The nanobody studied here covers a mostly helical surface on a fungal N-terminal domain-containing protein from Aspergillaceae, where exposed leucines and a methionine lie among charged and polar side chains. Every structure and binding effect described is computed, not measured.

Target sequence: MEERNQNIVDYNESLRKISNSLENALKTFGPSSRQYQTIIEMLKDCLQDLENESQQQSTAQVIDADTLSIAMGFLEIGK

Starting nanobody: QVQLVESGGGLVQAGGSLRLSCAASGRTLLINVMGWFRQAPGKERESVAAISGQSGRTHYADSVKGRFTISRDNSKNTVYLQMNSLKPEDTAVYYCAAGLFTISDYESDYKYWGQGTQVTVSS

Here is the predicted structure of the unmutated complex.
Amino acid sequence: MEERNQNIVDYNESLRKISNSLENALKTFGPSSRQYQTIIEMLKDCLQDLENESQQQSTAQVIDADTLSIAMGFLEIGK
Amino acid sequence: QVQLVESGGGLVQAGGSLRLSCAASGRTLLINVMGWFRQAPGKERESVAAISGQSGRTHYADSVKGRFTISRDNSKNTVYLQMNSLKPEDTAVYYCAAGLFTISDYESDYKYWGQGTQVTVSS
Repeated sequence: MEERNQNIVDYNESLRKISNSLENALKTFGPSSRQYQTIIEMLKDCLQDLENESQQQSTAQVIDADTLSIAMGFLEIGK
Repeated sequence: QVQLVESGGGLVQAGGSLRLSCAASGRTLLINVMGWFRQAPGKERESVAAISGQSGRTHYADSVKGRFTISRDNSKNTVYLQMNSLKPEDTAVYYCAAGLFTISDYESDYKYWGQGTQVTVSS
């Protein structure tokens, strides 16, 4: 049985961890680096999963607006 | 889910103005970009304008810069396209689109689409 099909993802914690990793990679490698862009793809995957679960009403989590805003802000950096 | 409903299209004389509206309803928290595409008869659908929810940054196709203005009212999840100095070549079906990430000219980056509204600019 695959773990992701039966686990409740803590999206607030996931977004905080991804945001911290993005901040560190941004400072260390810069926004054009492979290291930063790899974590951006992780952010996009997380947001896509959250959107899909929200649209299918499969999560009851309350998403912290500040946490979400900080994470989504990284999508605008390096533009 | 998320629904996008356009309004404001119609027939207008060249040099005239129209204002298009697009209201997003449903679970819109994750929508970060909204914009407008258009498709004229016999042409591919093209990006017209887009606005980012986080930064408010805007982008315009070269053909509409200085004539069209995109704006947003986040309290109502509504995007507007003010179209001034309209030309016959602006005649098209205008589509509202919404996505999760950033401004893009590519249709595949927009998850949600409206039904389209006709804009016809006569000579």

Numbering runs sequentially along each chain, without an antibody scheme. Each variant adds one mutation to the current lead, which at first is the starting nanobody.

The binder's T102, in CDR3, only grazes target L75, E76 and K79. True or false: T to E at position 102 would cost the binder some binding.

Result: False; it is predicted to gain binding, and this variant becomes the current lead. The glutamate forms a salt bridge with target K44 and rests against K79. A longer, acidic side chain probably suits a spot between two lysines.

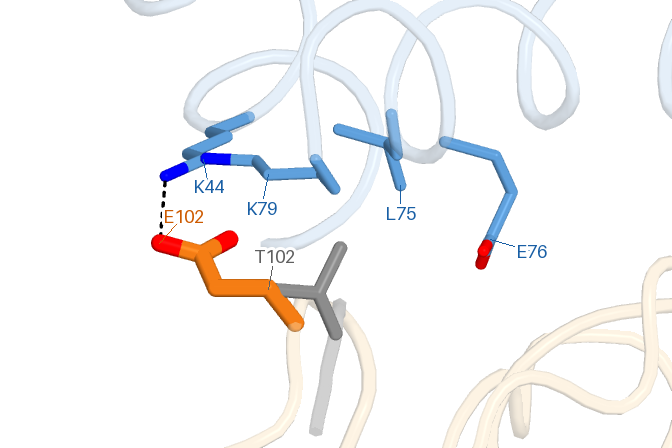
T to E at position 102, near target K44, L75, E76 and K79, with the old side chain gray, the new one orange and target residues blue. Throughout, dashed lines are the polar contacts of just the one model drawn; some don't hold up in repeat predictions, and the text doesn't count them.

In CDR1, the binder's L30 lies against target L50, E51 and L68. What verdict would you give L to D at position 30?

Result: Strongly unfavourable; predicted binding falls far, so the leucine stays. No reliable bound arrangement emerges. Aspartate likely fails to cover the two target leucines and brings a negative charge close to E51.

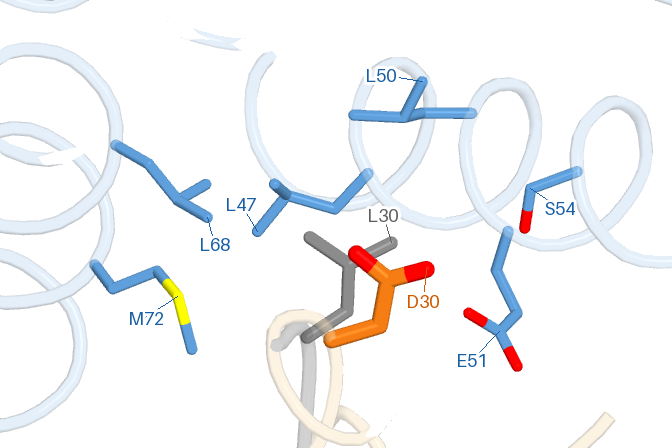
L to D at position 30, laid onto the earlier pose, with target L50, E51, L68 and M72.

The binder's S52, in CDR2, hydrogen-bonds to target E76. With S to D at position 52, is the binder tighter or looser than the current lead?

Result: Looser, by prediction, and the mutation is dropped. The aspartate sits against E76, and binder N32 loses its hydrogen bond to that glutamate. Repulsion between the acids probably outweighs the new backbone hydrogen bonds to target Q55 and S69.

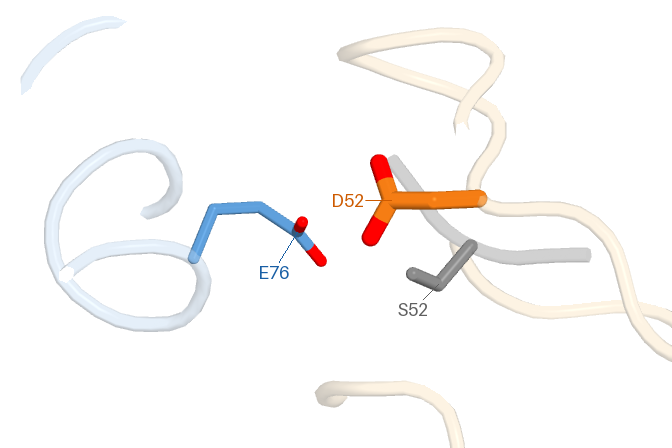
S to D at position 52, beside target E76.

That same N32, in the binder's CDR1, also touches target M72. Should you expect N to Y at position 32 to boost binding?

Result: No, expect a steep decline; the current lead stands. The complex cannot be modelled with confidence. Tyrosine may be too bulky for the space beside M72, though there are no dependable contacts to confirm this.

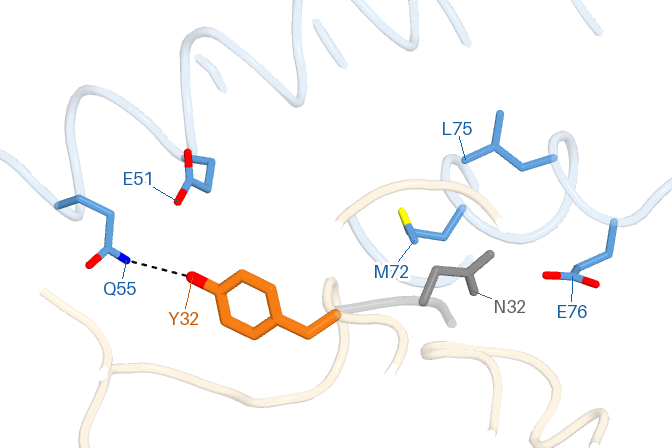
N to Y at position 32, with target E51, M72, L75 and E76.

Return to the binder's L30, on target L50, E51 and L68. After L to Y at position 30, does the binder attach better than before?

Result: Yes, it is predicted to attach better, and the tyrosine is carried forward. It keeps all of leucine's partners and reaches target S54 too. Binder K111 gains a salt bridge with target E51, and binder R27 a backbone hydrogen bond to target Q55. The ring seems to preserve the nonpolar cover while extending it.

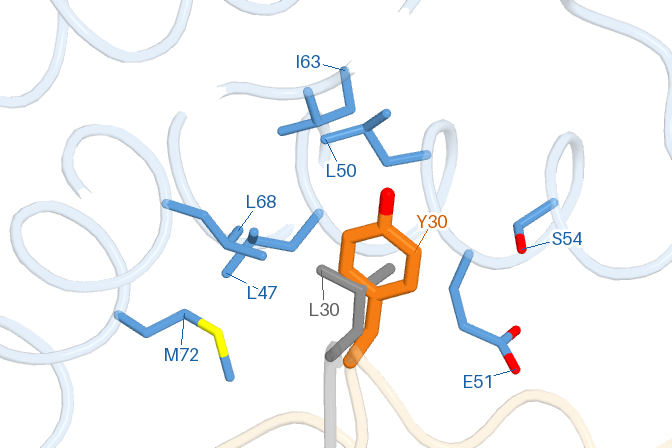
L to Y at position 30, with target L50, E51, S54 and L68.

The binder's S52 still hydrogen-bonds to target E76. Suppose you are deciding whether to order a variant with S to F at position 52: would it bind better or worse?

Result: Worse; predicted binding drops, and the serine stays. The ring lies on target E76 and K79, and binder E102 gains a salt bridge with K79. However, both position 52 and binder N32 stop hydrogen-bonding to E76, which may be the greater cost.

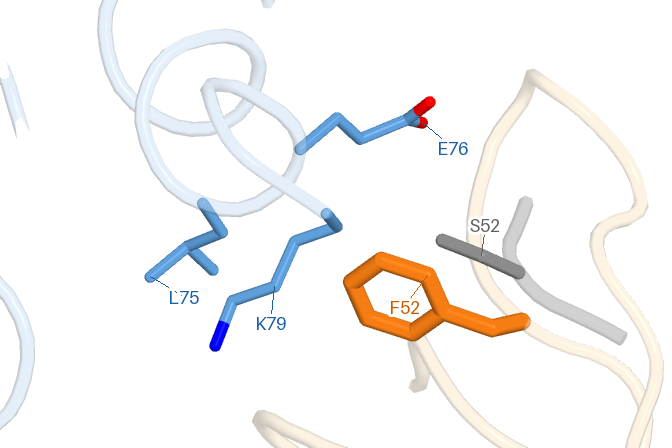
S to F at position 52, with target L75, E76 and K79.

The binder's R57, in CDR2, leans on target K79 and hydrogen-bonds to its backbone. True or false: R to E at position 57 would cost some binding.

Result: True, much of the predicted binding is lost, and the arginine is kept. The variant has no trustworthy placement on the target. An acid might seem a match for K79, but it cannot donate arginine's hydrogen bond and probably repels nearby target E76.

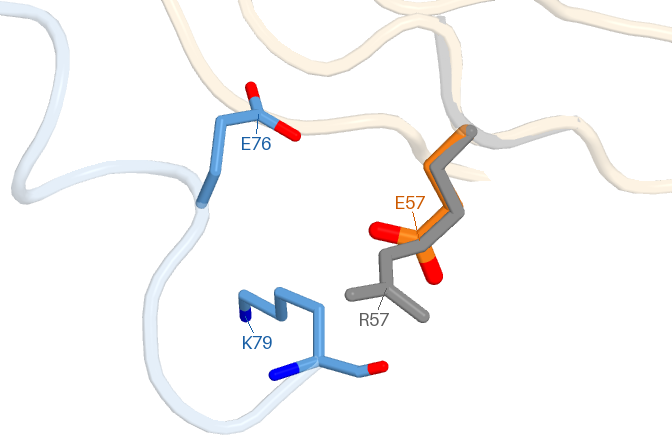
R to E at position 57, laid onto the earlier pose, with target E76 and K79.

The binder's G53, also in CDR2, makes no lasting contact with the target. What is your verdict on G to L at position 53?

Result: Favourable; predicted binding goes up, making this the current lead. The leucine has no lasting target contact either. Binder S52 now rests against target E76, while the hydrogen bonds from binder N32 to E76 and from binder R57 to the target K79 backbone disappear. These contacts do not explain the gain; replacing a flexible glycine may reshape or steady the loop.

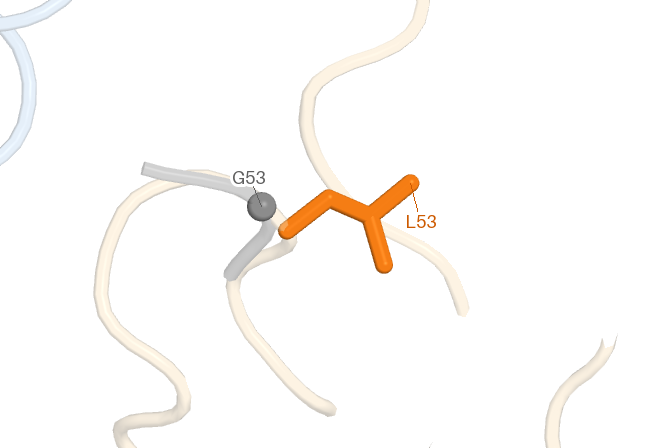
G to L at position 53, with no target residue close enough to draw.

With L53 beside it, the binder's S52 touches target E76 without a steady hydrogen bond. Does S to F at position 52 now give a tighter or a looser binder?

Result: Tighter, as modelled, and F52 joins the current lead. The ring lies against E76. Binder Q54 leaves target M72 to hydrogen-bond with target S69, and binder R57 gains a hydrogen bond to the E76 backbone.

The only difference from the earlier attempt is L53, so this mutation's effect depends on its neighbour. Plausibly, the hydrogen bonds that phenylalanine disrupted before are already gone, leaving it less to lose.

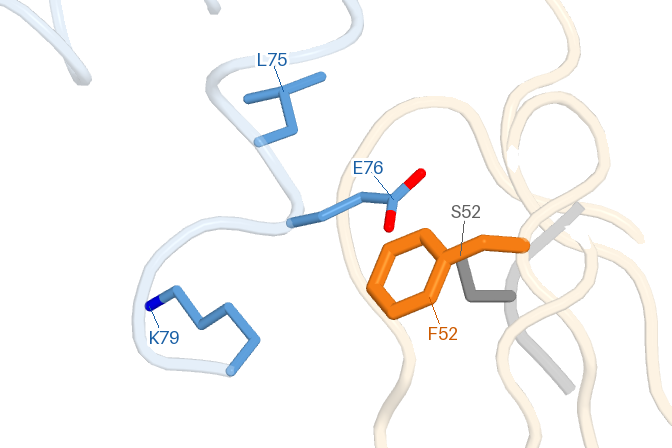
S to F at position 52 in the L53 background, with target L75, E76 and K79.

The binder's S55, in CDR2, hydrogen-bonds to target E76. Should you expect a boost from S to P at position 55?

Result: No, expect a large decline; the serine remains. Proline touches E76 but cannot donate a hydrogen bond. Binder Q54 also loses its bonds to target S69, and binder N32 leaves target M72. Despite some new packing elsewhere, the rigid ring probably distorts the loop.

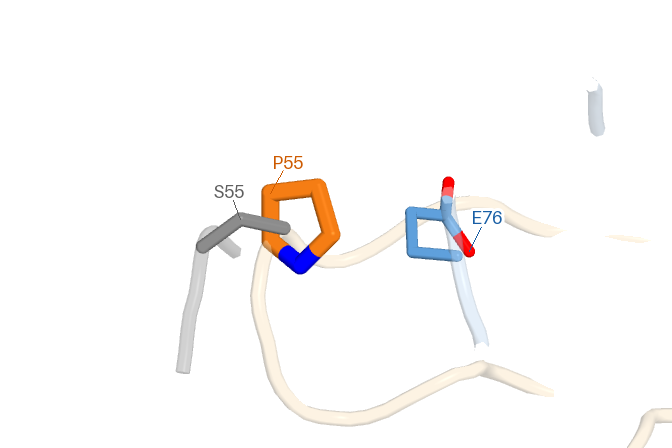
S to P at position 55, beside target E76.

At the end of CDR3, the binder's Y112 rests on target E51 and hydrogen-bonds to it. Would you say the binder attaches better after Y to T at position 112?

Result: No, it is predicted to attach far less well, and the mutation is discarded. Threonine makes no stable target contact, and binder R27 loses contacts with target Q55 and Q57. Threonine offers a hydroxyl too, but is apparently too short to bring it to E51.

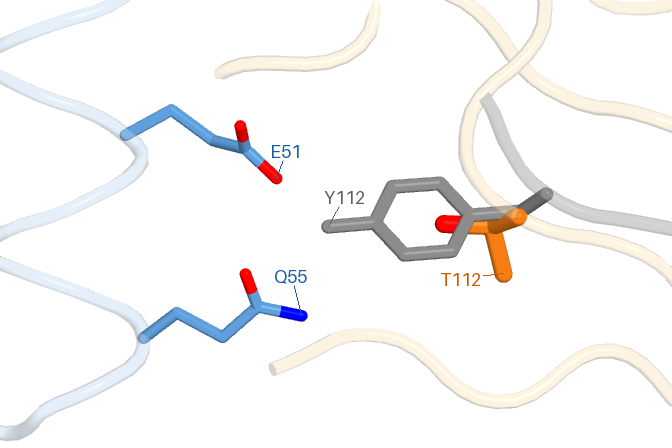
Y to T at position 112, with target E51 and Q55.

The binder's R27, in CDR1, lies along target Q55 and Q57, hydrogen-bonding to both and to the backbone of target S54. If you ordered R to K at position 27, would it bind better or worse?

Result: Neither; predicted binding is about the same, and the current lead is unchanged. Lysine keeps every contact except the hydrogen bond to Q57, which therefore seems to matter little.

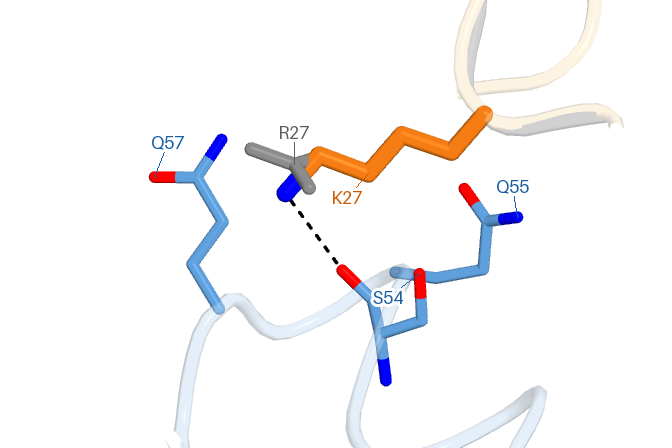
R to K at position 27, with target S54, Q55 and Q57.

The binder's L100, in CDR3, sits against target Q48 and E51. True or false: L to F at position 100 would cost some binding.

Result: True, the predicted loss is large, so the leucine stays. No convincing complex is found. Both residues are hydrophobic, which suggests a problem of shape: the broad ring may not fit against this helix.

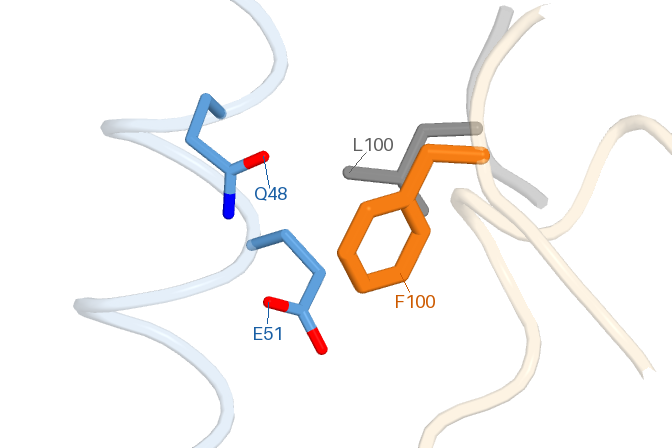
L to F at position 100, with target Q48 and E51.

The binder's F52 rests on target E76. What verdict would you give F to R at position 52?

Result: Strongly unfavourable; predicted binding falls sharply, and F52 is retained. Arginine does form a salt bridge with E76, but binder Q54 loses its contacts with target S69. The new charge may unsettle a loop in which binder R57 already serves E76. Complementary charge alone is not enough here.

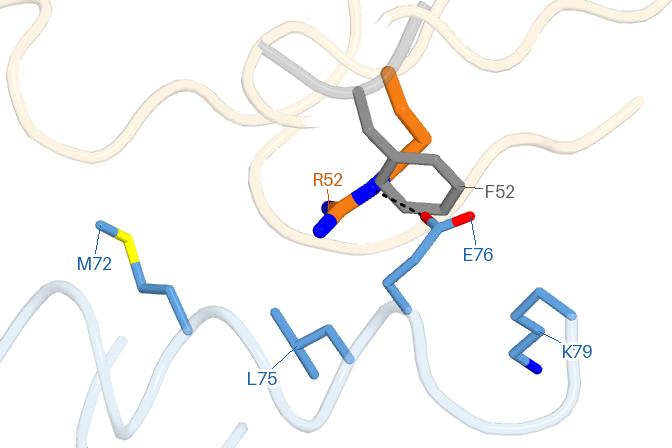
F to R at position 52, with target M72, L75, E76 and K79.

Consider again the binder's R27, bonded to target S54, Q55 and Q57. Does R to L at position 27 make a tighter or a looser binder?

Result: Neither; predicted affinity roughly matches the current lead, which keeps its arginine. Leucine gives up the hydrogen bonds but nestles against S54 and Q55, while binder Y30 gains a hydrogen bond to S54. Taken with the lysine variant, this suggests a tolerant position that needs no charge.

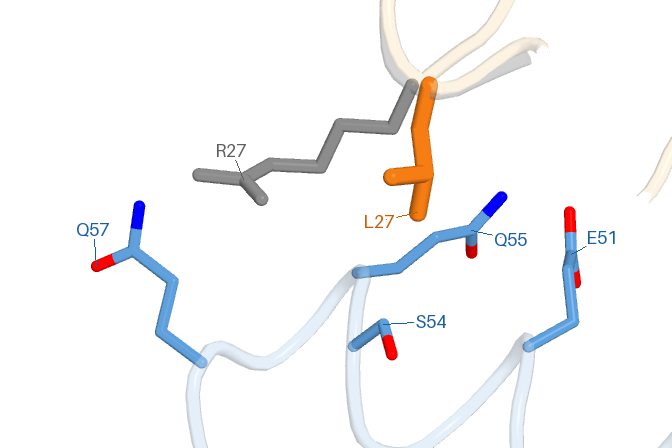
R to L at position 27, with target E51, S54, Q55 and Q57.

The binder's Y30 covers target L50, E51, S54 and L68. Should you expect Y to N at position 30 to boost binding?

Result: No, expect a decline; the tyrosine stays. Asparagine hydrogen-bonds to E51 but abandons the packing, and binder K111 loses its salt bridge with E51. As with aspartate, a small polar side chain seems a poor substitute for covering the leucines.

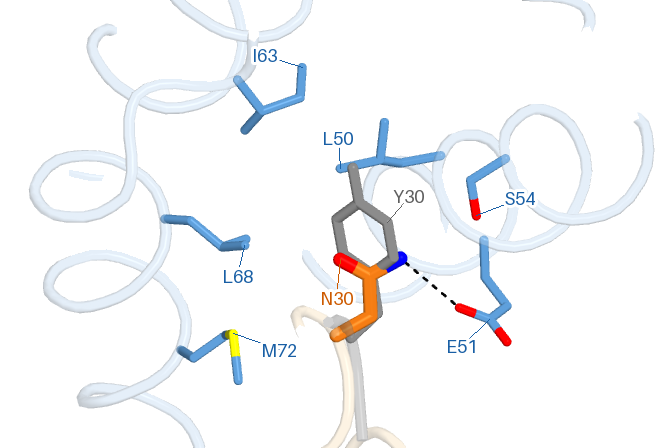
Y to N at position 30, with target L50, E51, S54 and L68.

The best design overall carries Y30, F52, L53 and E102. It is predicted to bind far better than the starting nanobody, with a confidently modelled interface.

Final nanobody: QVQLVESGGGLVQAGGSLRLSCAASGRTLYINVMGWFRQAPGKERESVAAIFLQSGRTHYADSVKGRFTISRDNSKNTVYLQMNSLKPEDTAVYYCAAGLFEISDYESDYKYWGQGTQVTVSS

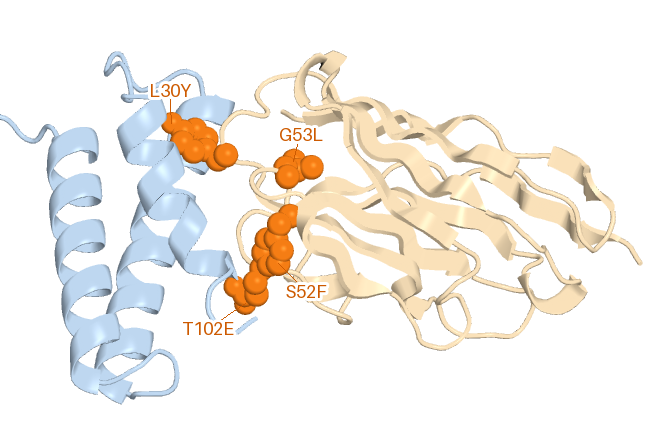
The whole final complex, with the target pale blue, the binder pale orange and the side chains that differ from the start as orange spheres.

The predictions favour a large, mostly nonpolar side chain at binder position 30, over target L50 and L68, with tyrosine best among those tried. Around target E51 they favour the binder's long, hydrogen-bonding Y112 and its L100, with binder K111 supplying a salt bridge. Between target K44 and K79, they favour glutamate at binder position 102.

Around target E76, the preferred binder has a hydrogen-bond donor at 55, arginine at 57 and phenylalanine at 52, the last only alongside L53. Binder position 27 accepts arginine, lysine or leucine. The predictions argue against small polar residues at 30, acids at 52 or 57, arginine at 52, proline at 55, a short side chain at 112, and aromatic bulk at 32 or 100.